# Designing a minibinder for a cupin barrel protein

The target is a Cupin 2 conserved barrel domain-containing protein from Rhodospirillales.

Target sequence: MSQTAEDALAPKHEAPFDPQVERVRKPQTFHYAKPEFDEGKGLVKLAQTDLVKGAVQIVKADGRNNLHSHAAADTFWLVLKGRARFYSDETEVFGEFGPMEGIVTPRGFAYWFESADPDADLELLQVAGFEKGKKDIRTNHMPRTERTKSKNHRFSGRLSK

Starting binder: MSEEKREEIAQEIREKYGSYFDNPAKFEEMVSRLVTVVDVLGMSKKKREDFFENVMEVVDSSNGLTLREMLEEALQ

Predicted structure:
């Protein structure tokens, strides 16, 4: 990285940066309601600590993510509504889940998903559990495209502040 | 760039992303840093919009990173 880019990244900050939540150890409350949007994929954040992140992903018929893995998070997935199809590469399906069914994707395992029900948006509960003492970062095993990147919509279900 | 332009870009970020963040002080720290990166690297409007979205993707998909590490990841 050039010296000019290094200067732009200053200051050097050793503590984790968490703009979503104060790191106060108290209960967090939230309410999930399905948000309105026309296409792609949405995310409703619910709760976040240094150990756990909870959200709901909403996936419309044209929505998907890319093939990716997490270095330090196991992720619990539960279908709330619709049907989810999980892929281990470009085309290989390793799981398909209807309401109240789900899967844990372990750290290091690459996957992507899409909606498998043409009549209902997928509403998919996501709970990530973070490995203590490690940074978690997403590894992309295929490029993110405008289809999987530019259609993300962000909402908050958090009630406590 | 001018201070007026820096503030204009900061308002772009606040309008698009501000309601997503629950910690105003941390959000403003991020905004200030984003504008500085845009300024130093001379980003066009298209480039800065892509950069901001990349930063949000890192925020959504990581844990335990410093702000510097998030920005480094978003610039790759």
């Amino acid at each position: 990285m050039s010296q000019t880019a290094e200067d732009a990244l200053a200051p050097k900050h050793e503590a984790p940066f968490d703009p979503q939540v104060e790191r106060v150890r108290k209960p967090q409350t939230f309410h999930y309601a399905k948000p309105e949007f026309d296409e792609g994929k949405g995310l409703v954040k619910l709760a976040q600590t240094d150990l756990v992140k909870g959200a709901v992903q909403i996936v419309k018929a044209d929505g998907r993510n890319n093939l990716h893995s997490h270095a330090a998070a196991d992720t619990f997935w539960l279908v709330l509504k619709g049907r989810a199809r999980f892929y281990s590469d470009e085309t290989e399906v390793f799981g398909e889940f209807g309401p109240m069914e789900g899967i844990v994707t372990p750290r290091g395992f690459a996957y992507w998903f899409e909606s498998a029900d043409p009549d209902a948006d997928l509403e998919l509960l996501q709970v990530a559990g973070f490995e203590k003492g490690k940074k978690d970062i997403r590894t992309n095993h295929m490029p993110r495209t405008e289809r999987t990147k530019s259609k993300n919509h962000r909402f908050s279900g958090r009630l406590s502040k | 760039m001018s201070e007026e332009k820096r503030e204009e870009i900061a308002q772009e970020i606040r309008e698009k992303y501000g309601s997503y963040f629950d910690n105003p002080a941390k959000f403003e720290e991020m905004v200030s840093r984003l504008v500085t990166v845009v300024d130093v690297l001379g980003m066009s409007k298209k480039k800065r919009e892509d950069f901001f979205e990349n930063v949000m993707e890192v925020v959504d998909s990581s844990n335990g990173l410093t702000l510097r590490e998030m920005l480094e990841e978003a610039l790759q």

All structures and binding effects described here were predicted by computer, and none should be taken as a laboratory result.

## The loop after helix 1 and its surroundings

The first variant, D22E+M56Q, was predicted to bind more weakly than the starting design, which served as the baseline. In the binder's loop after helix 1, Glu22 kept aspartate's salt bridges to the target's Lys45 and Arg158 and added hydrogen bonds. On helix 3, Gln56 lay against the target's Arg154 as methionine had. These contacts don't explain the loss.

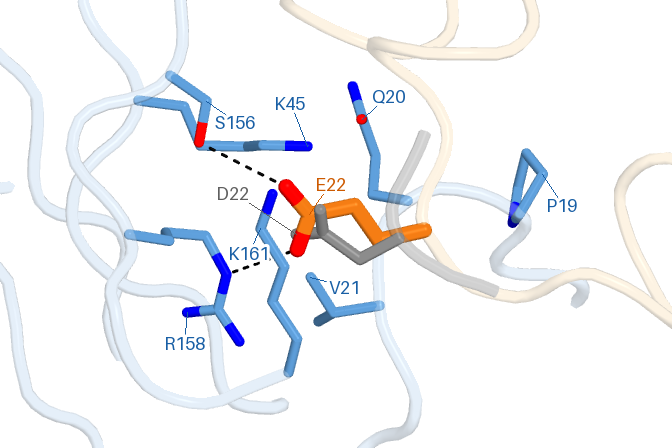
D22E, with the old side chain in gray, the new in orange, and target residues including Lys45, Ser156 and Arg158 in blue. These views use one predicted model apiece and draw its polar contacts as dashes; some don't hold up in repeat predictions, and the text doesn't count them.

K26L+L71K came out behind in the prediction. Leu26, on helix 2, preserved lysine's contacts with the target's Phe17 and Pro19. On helix 4, Leu71 had rested against the target's Leu9, whereas Lys71 found no lasting partner. Trading a hydrophobic contact for a charge may have been the cost.

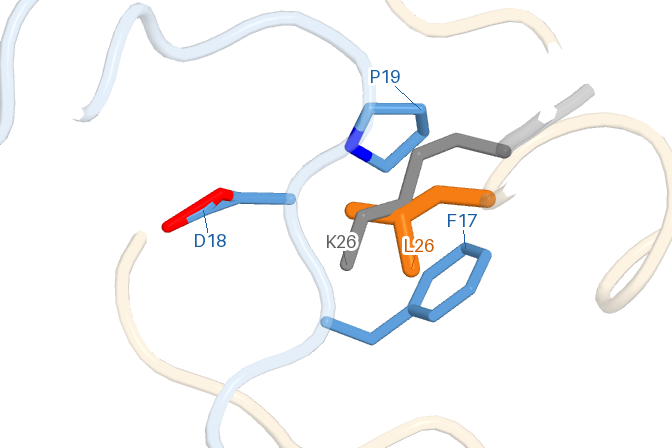
K26L beside the target's Phe17, Asp18 and Pro19.

Y20F+K26E was inferior by the score. On helix 1, Phe20 retained tyrosine's packing against the target's Gln20, Lys45, Arg154 and Phe155, but the backbone hydrogen bond to Lys45 disappeared. Glu26 gained a salt bridge to the target's Arg23. Neither mutation can be blamed individually.

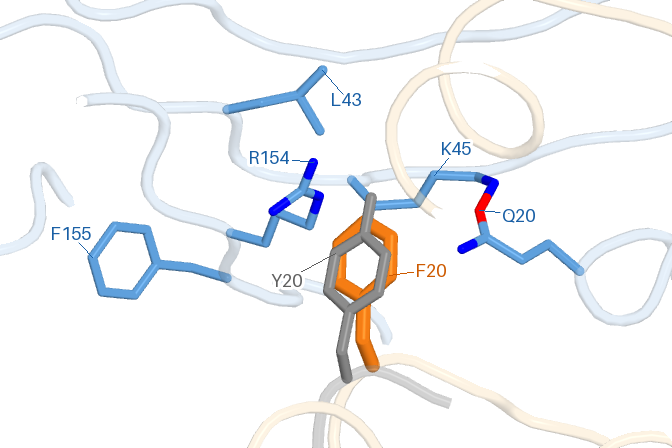
Y20F among the target's Gln20, Leu43, Lys45, Arg154 and Phe155.

Y20N+D60Q brought a large predicted loss. Asn20 made hydrogen bonds but, lacking a ring, packed only against the target's Arg154. On helix 3, Gln60 reduced aspartate's salt bridge with that arginine to a neutral hydrogen bond. Losing aromatic surface and charge pairing around the same residue could account for the drop.

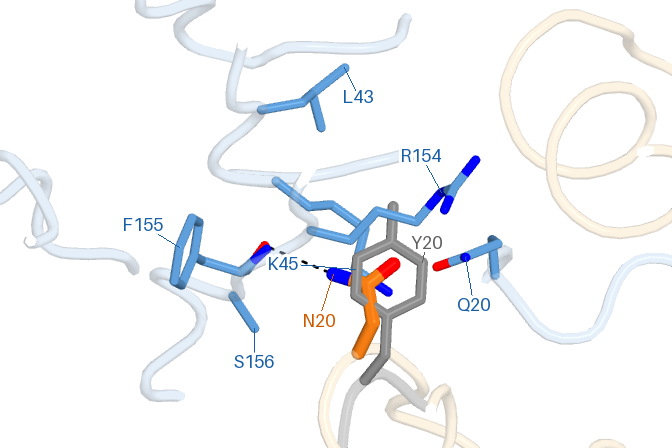
Y20N near the target's Lys45, Arg154 and Phe155.

## Along helices 2, 3 and 4

K26R+S61D left the prediction about level, and the baseline stayed. Arg26 touched the target's Phe17 and Pro19 just as lysine had. On helix 3, Asp61 added a salt bridge and a backbone hydrogen bond to serine's contact with the target's Arg138. Exposed charge pairs often gain little, because both partners must shed water.

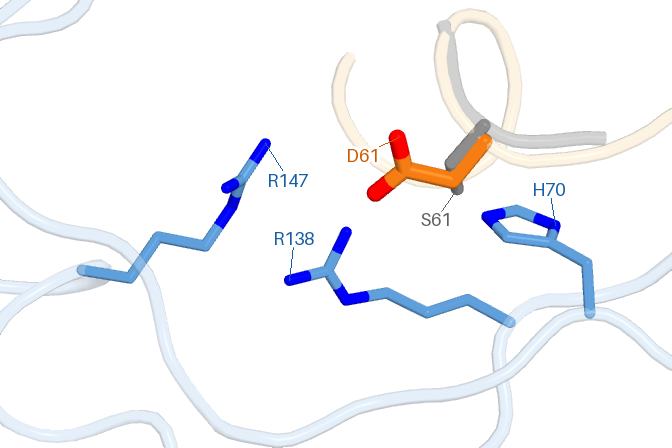
S61D with the target's His70, Arg138 and Arg147.

E29A made no real difference to the score. Glu29, on helix 2, had leaned on the target's Phe17, and alanine gave up that contact. It was probably dispensable because the binder's Met30, Leu67 and Met70 also surrounded the ring.

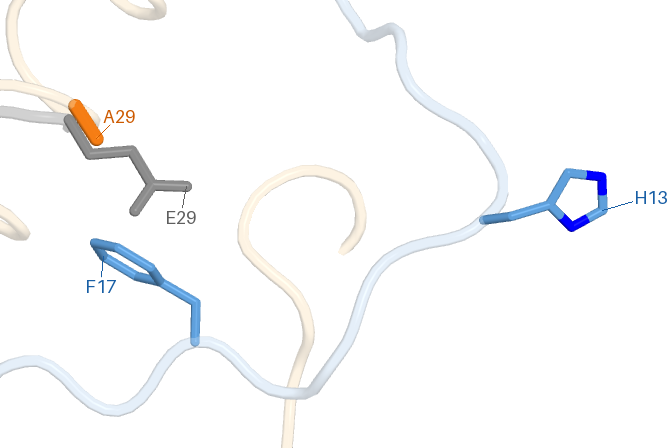
E29A near the target's His13 and Phe17.

With E69L, the binder was predicted to bind far more weakly. Glu69, on helix 4, had formed a salt bridge with the target's Lys135; leucine could touch the lysine but not pair with its charge. The binder shifted, and its Val40 and Leu41 left the target's N-terminal helix, suggesting that this bridge helped hold the whole arrangement.

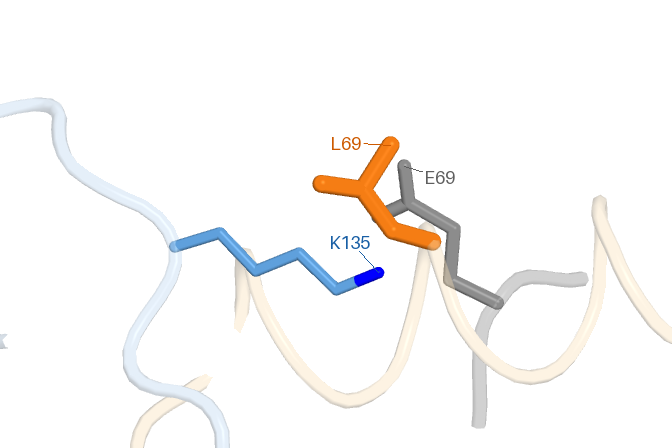
E69L next to the target's Lys135.

## Around binder positions 20 to 26

Y20D came out behind the baseline in the prediction. Asp20 formed a salt bridge with the target's Arg154 but gave up tyrosine's packing on Gln20, Lys45 and Phe155. The binder's Asp22 also lost its bridge to the target's Lys45. A complementary charge apparently could not replace the broad ring.

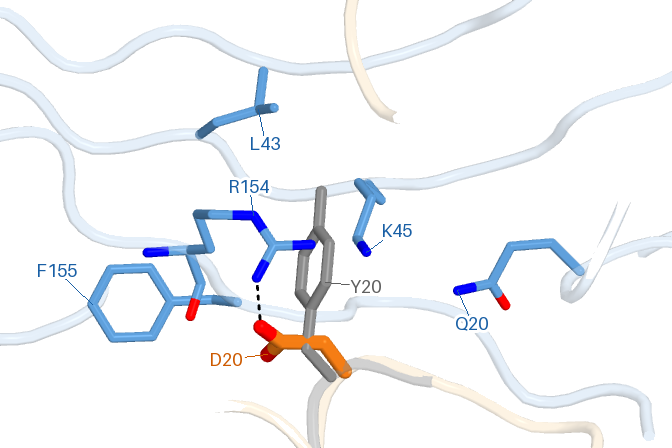
Y20D facing the target's Gln20, Lys45, Arg154 and Phe155.

K26L+V40N scored about even. Leu26 again kept the contacts with the target's Phe17 and Pro19, while Asn40, on helix 2, lost valine's hold on the target's Thr4 and Ala8. That patch seemed to matter little. The result also made L71K the likelier cause of the earlier K26L+L71K loss.

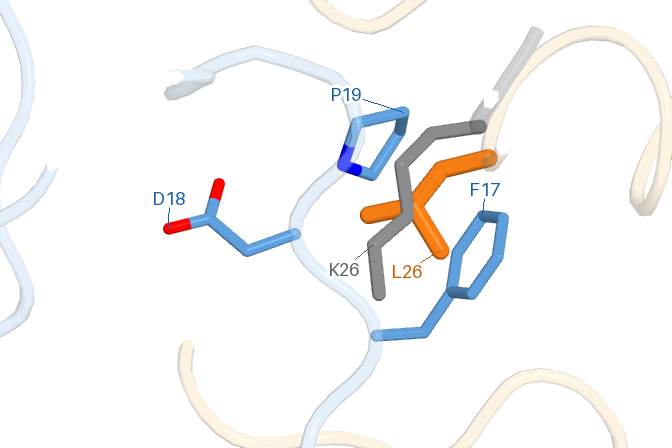
K26L alongside the target's Phe17, Asp18 and Pro19.

Y20H was a predicted loss. His20 lay against the target's Arg154 and hydrogen-bonded to the backbone of Phe155, but lacked tyrosine's contacts with Gln20 and Lys45. Together, the substitutions here suggested that the site suits tyrosine's combination of a large ring and a polar tip.

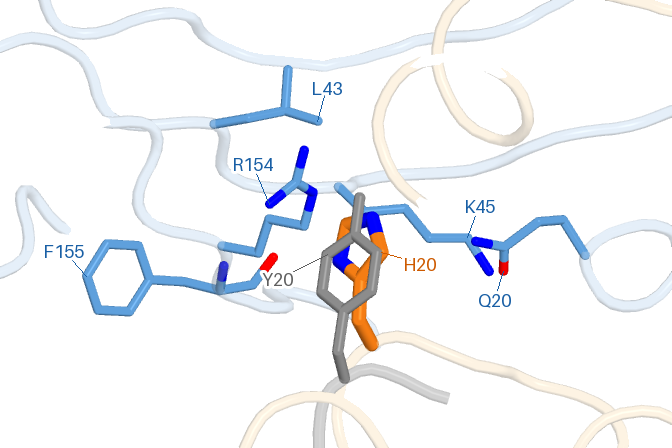
His20 from Y20H amid the target's Gln20, Lys45, Arg154 and Phe155.

N23Y was predicted to bind more tightly and became the baseline. Asn23, in the loop after helix 1, had only grazed the target's Pro19. Tyrosine spread across the target's Gln20, Val21 and Glu22 and hydrogen-bonded to Arg158. Its size and polarity likely let an underused position engage both stretches of the target.

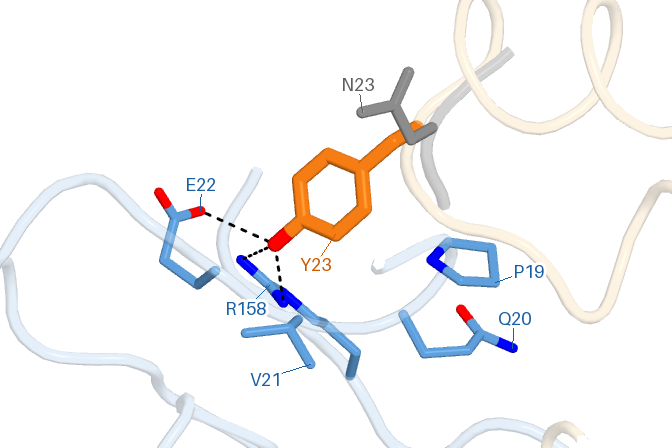
N23Y with the target's Pro19, Gln20, Val21, Glu22 and Arg158.

K26N+G64A fell far behind this new baseline in the prediction. Asn26 kept lysine's contact with the target's Pro19 and its hydrogen bond to the Asp18 backbone. In the loop before helix 4, Ala64 hardly met the target, much like glycine. The contacts offer little explanation, although the loop may need a backbone shape that glycine adopts more easily.

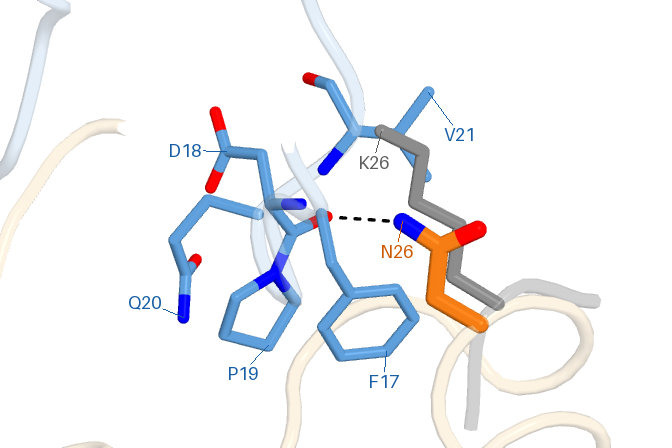
K26N beside the target's Phe17, Asp18 and Pro19.

## Helices 2 and 4 and the adjoining loop

V37E was essentially neutral in the prediction. Val37, on helix 2, had touched the target's Ala8, while glutamate made no persistent contact. The binder's Thr36 and Val40 lost Ala8 too, another sign that this patch contributed little.

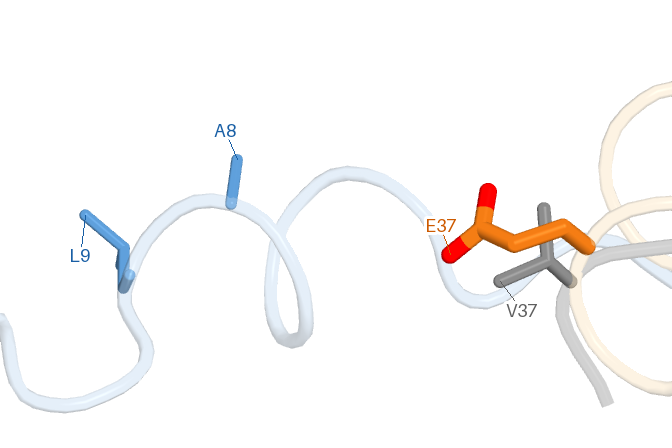
V37E near the target's Ala8 and Leu9.

E69L, now on the baseline carrying Tyr23, was far inferior by the score. Leucine again removed the salt bridge to the target's Lys135, and again the binder moved. The same response in both backgrounds strengthened the case for a negative charge here.

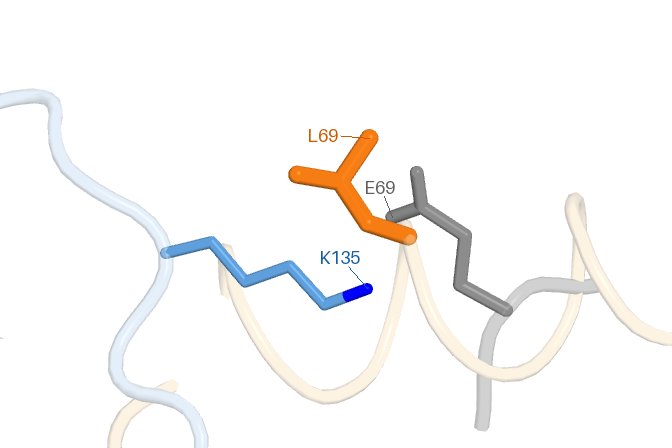
E69L opposite the target's Lys135.

R68D produced no clear predicted change. Arg68, on helix 4, had paired with the target's Glu6 and touched Leu9. Aspartate lost both and sat near the like charge of the target's Glu14. Unlike its neighbor at 69, this position seemed to tolerate losing its salt bridge.

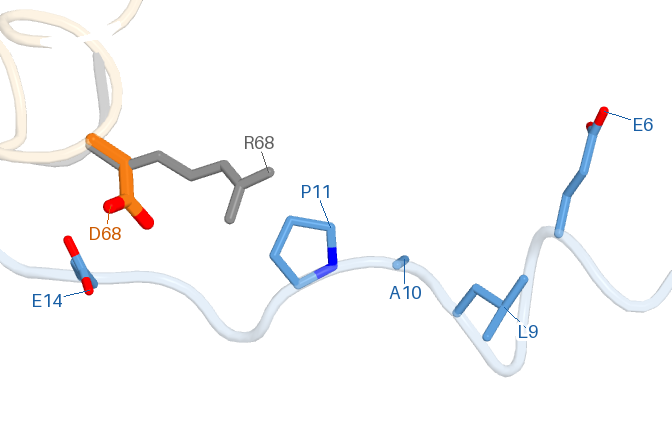
R68D with the target's Glu6, Leu9 and Glu14.

For T36R+S62R, the prediction was weaker binding. On helix 2, Arg36 loosened threonine's contact with the target's Ala8. In the loop after helix 3, Ser62 had only brushed the target, whereas Arg62 lay against the target's Arg138, which the binder's Ser61 no longer touched. Repulsion between the arginines is a plausible cause, though it was not isolated.

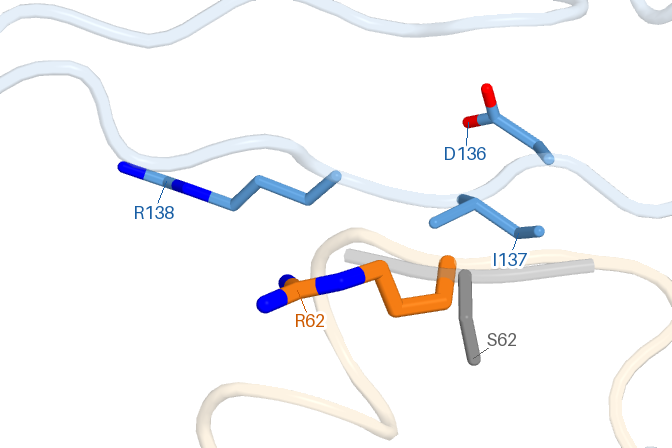
S62R beside the target's Asp136, Ile137 and Arg138.

E53A+L67Y came out ahead in the prediction and was carried forward as the baseline. On helix 3, Ala53 dropped a salt bridge to the target's Arg154. On helix 4, Leu67 had touched only the target's Phe17; Tyr67 covered Ala15, Pro16 and Phe17 and formed a backbone hydrogen bond with Ala15. A broad ring should suit this nonpolar stretch, but the credit belongs to the pair.

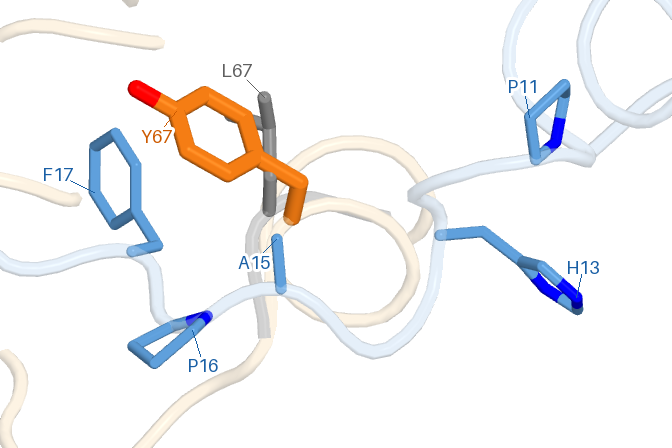
L67Y along the target's Ala15, Pro16 and Phe17.

## Near the target's Pro19 and Arg154

F21Y caused a large predicted loss. In the loop after helix 1, Tyr21 met the target's Pro19 and Gln20 just as phenylalanine had, while the binder's Tyr23 lost contact with the target's Val21. Such modest changes hardly explain the drop; perhaps the added hydroxyl was poorly accommodated.

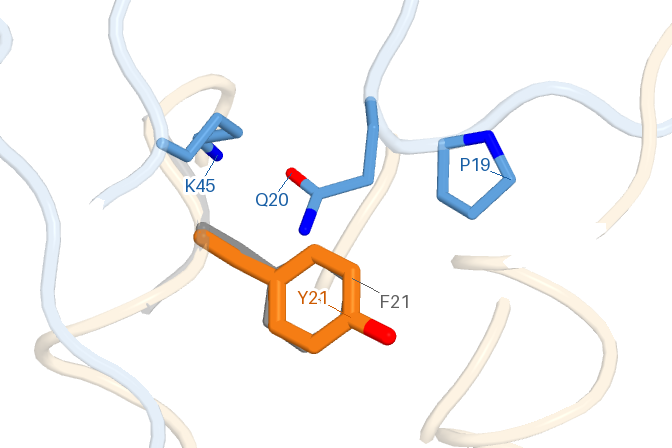
F21Y with the target's Pro19, Gln20 and Lys45.

K16Q+M56W was much inferior by the score. Position 16, on helix 1, had no sustained target contact before or after. Met56 had rested against the target's Arg154, but the bulkier tryptophan scarcely reached it. A flexible chain may fit there better than a rigid ring, though an effect of K16Q on the binder itself cannot be excluded.

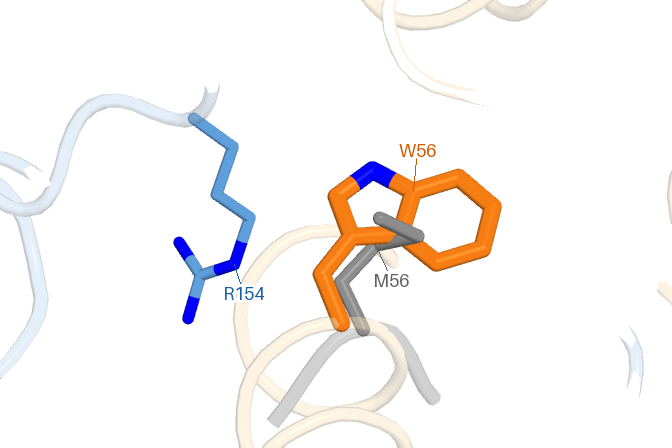
M56W near the target's Arg154.

## The resulting interface

The best design carried N23Y+E53A+L67Y. It was superior to the start by the score, and its interface was predicted with confidence.

Final binder: MSEEKREEIAQEIREKYGSYFDYPAKFEEMVSRLVTVVDVLGMSKKKREDFFANVMEVVDSSNGLTYREMLEEALQ

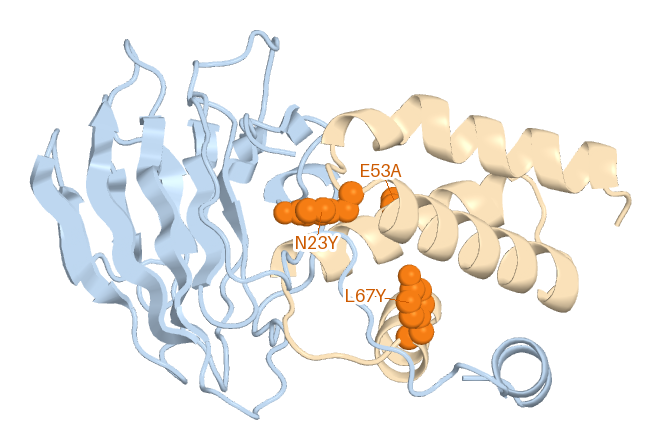
The final complex, with the target in pale blue, the binder in pale orange and side chains that differ from the start as orange spheres.

## What this target wants

The predictions favor aromatic side chains along the target's loop from Ala15 to Glu22. On the binder, that means Tyr20, which also spans the target's Lys45, Arg154 and Phe155; Phe21 without a hydroxyl; and Tyr23 reaching the target's Arg158. Tyr67 appears to suit the target's Pro16 and Phe17, though it was only tested together with Ala53.

They also favor acidic residues facing particular positive charges, most clearly the binder's Glu69 against the target's Lys135. Paired mutations give weaker support for keeping the binder's Asp22 by the target's Lys45, Asp60 and Met56 by Arg154, Leu71 on Leu9, and Gly64 in its loop. Binder positions 29, 37, 40 and 68 look more forgiving.

The changes the predictions discourage are replacing Tyr20 or Phe21, making position 69 hydrophobic and, less certainly, putting a bulky ring at 56 or a positive charge beside the target's Arg138. Extra salt bridges alone did not reliably improve predicted binding.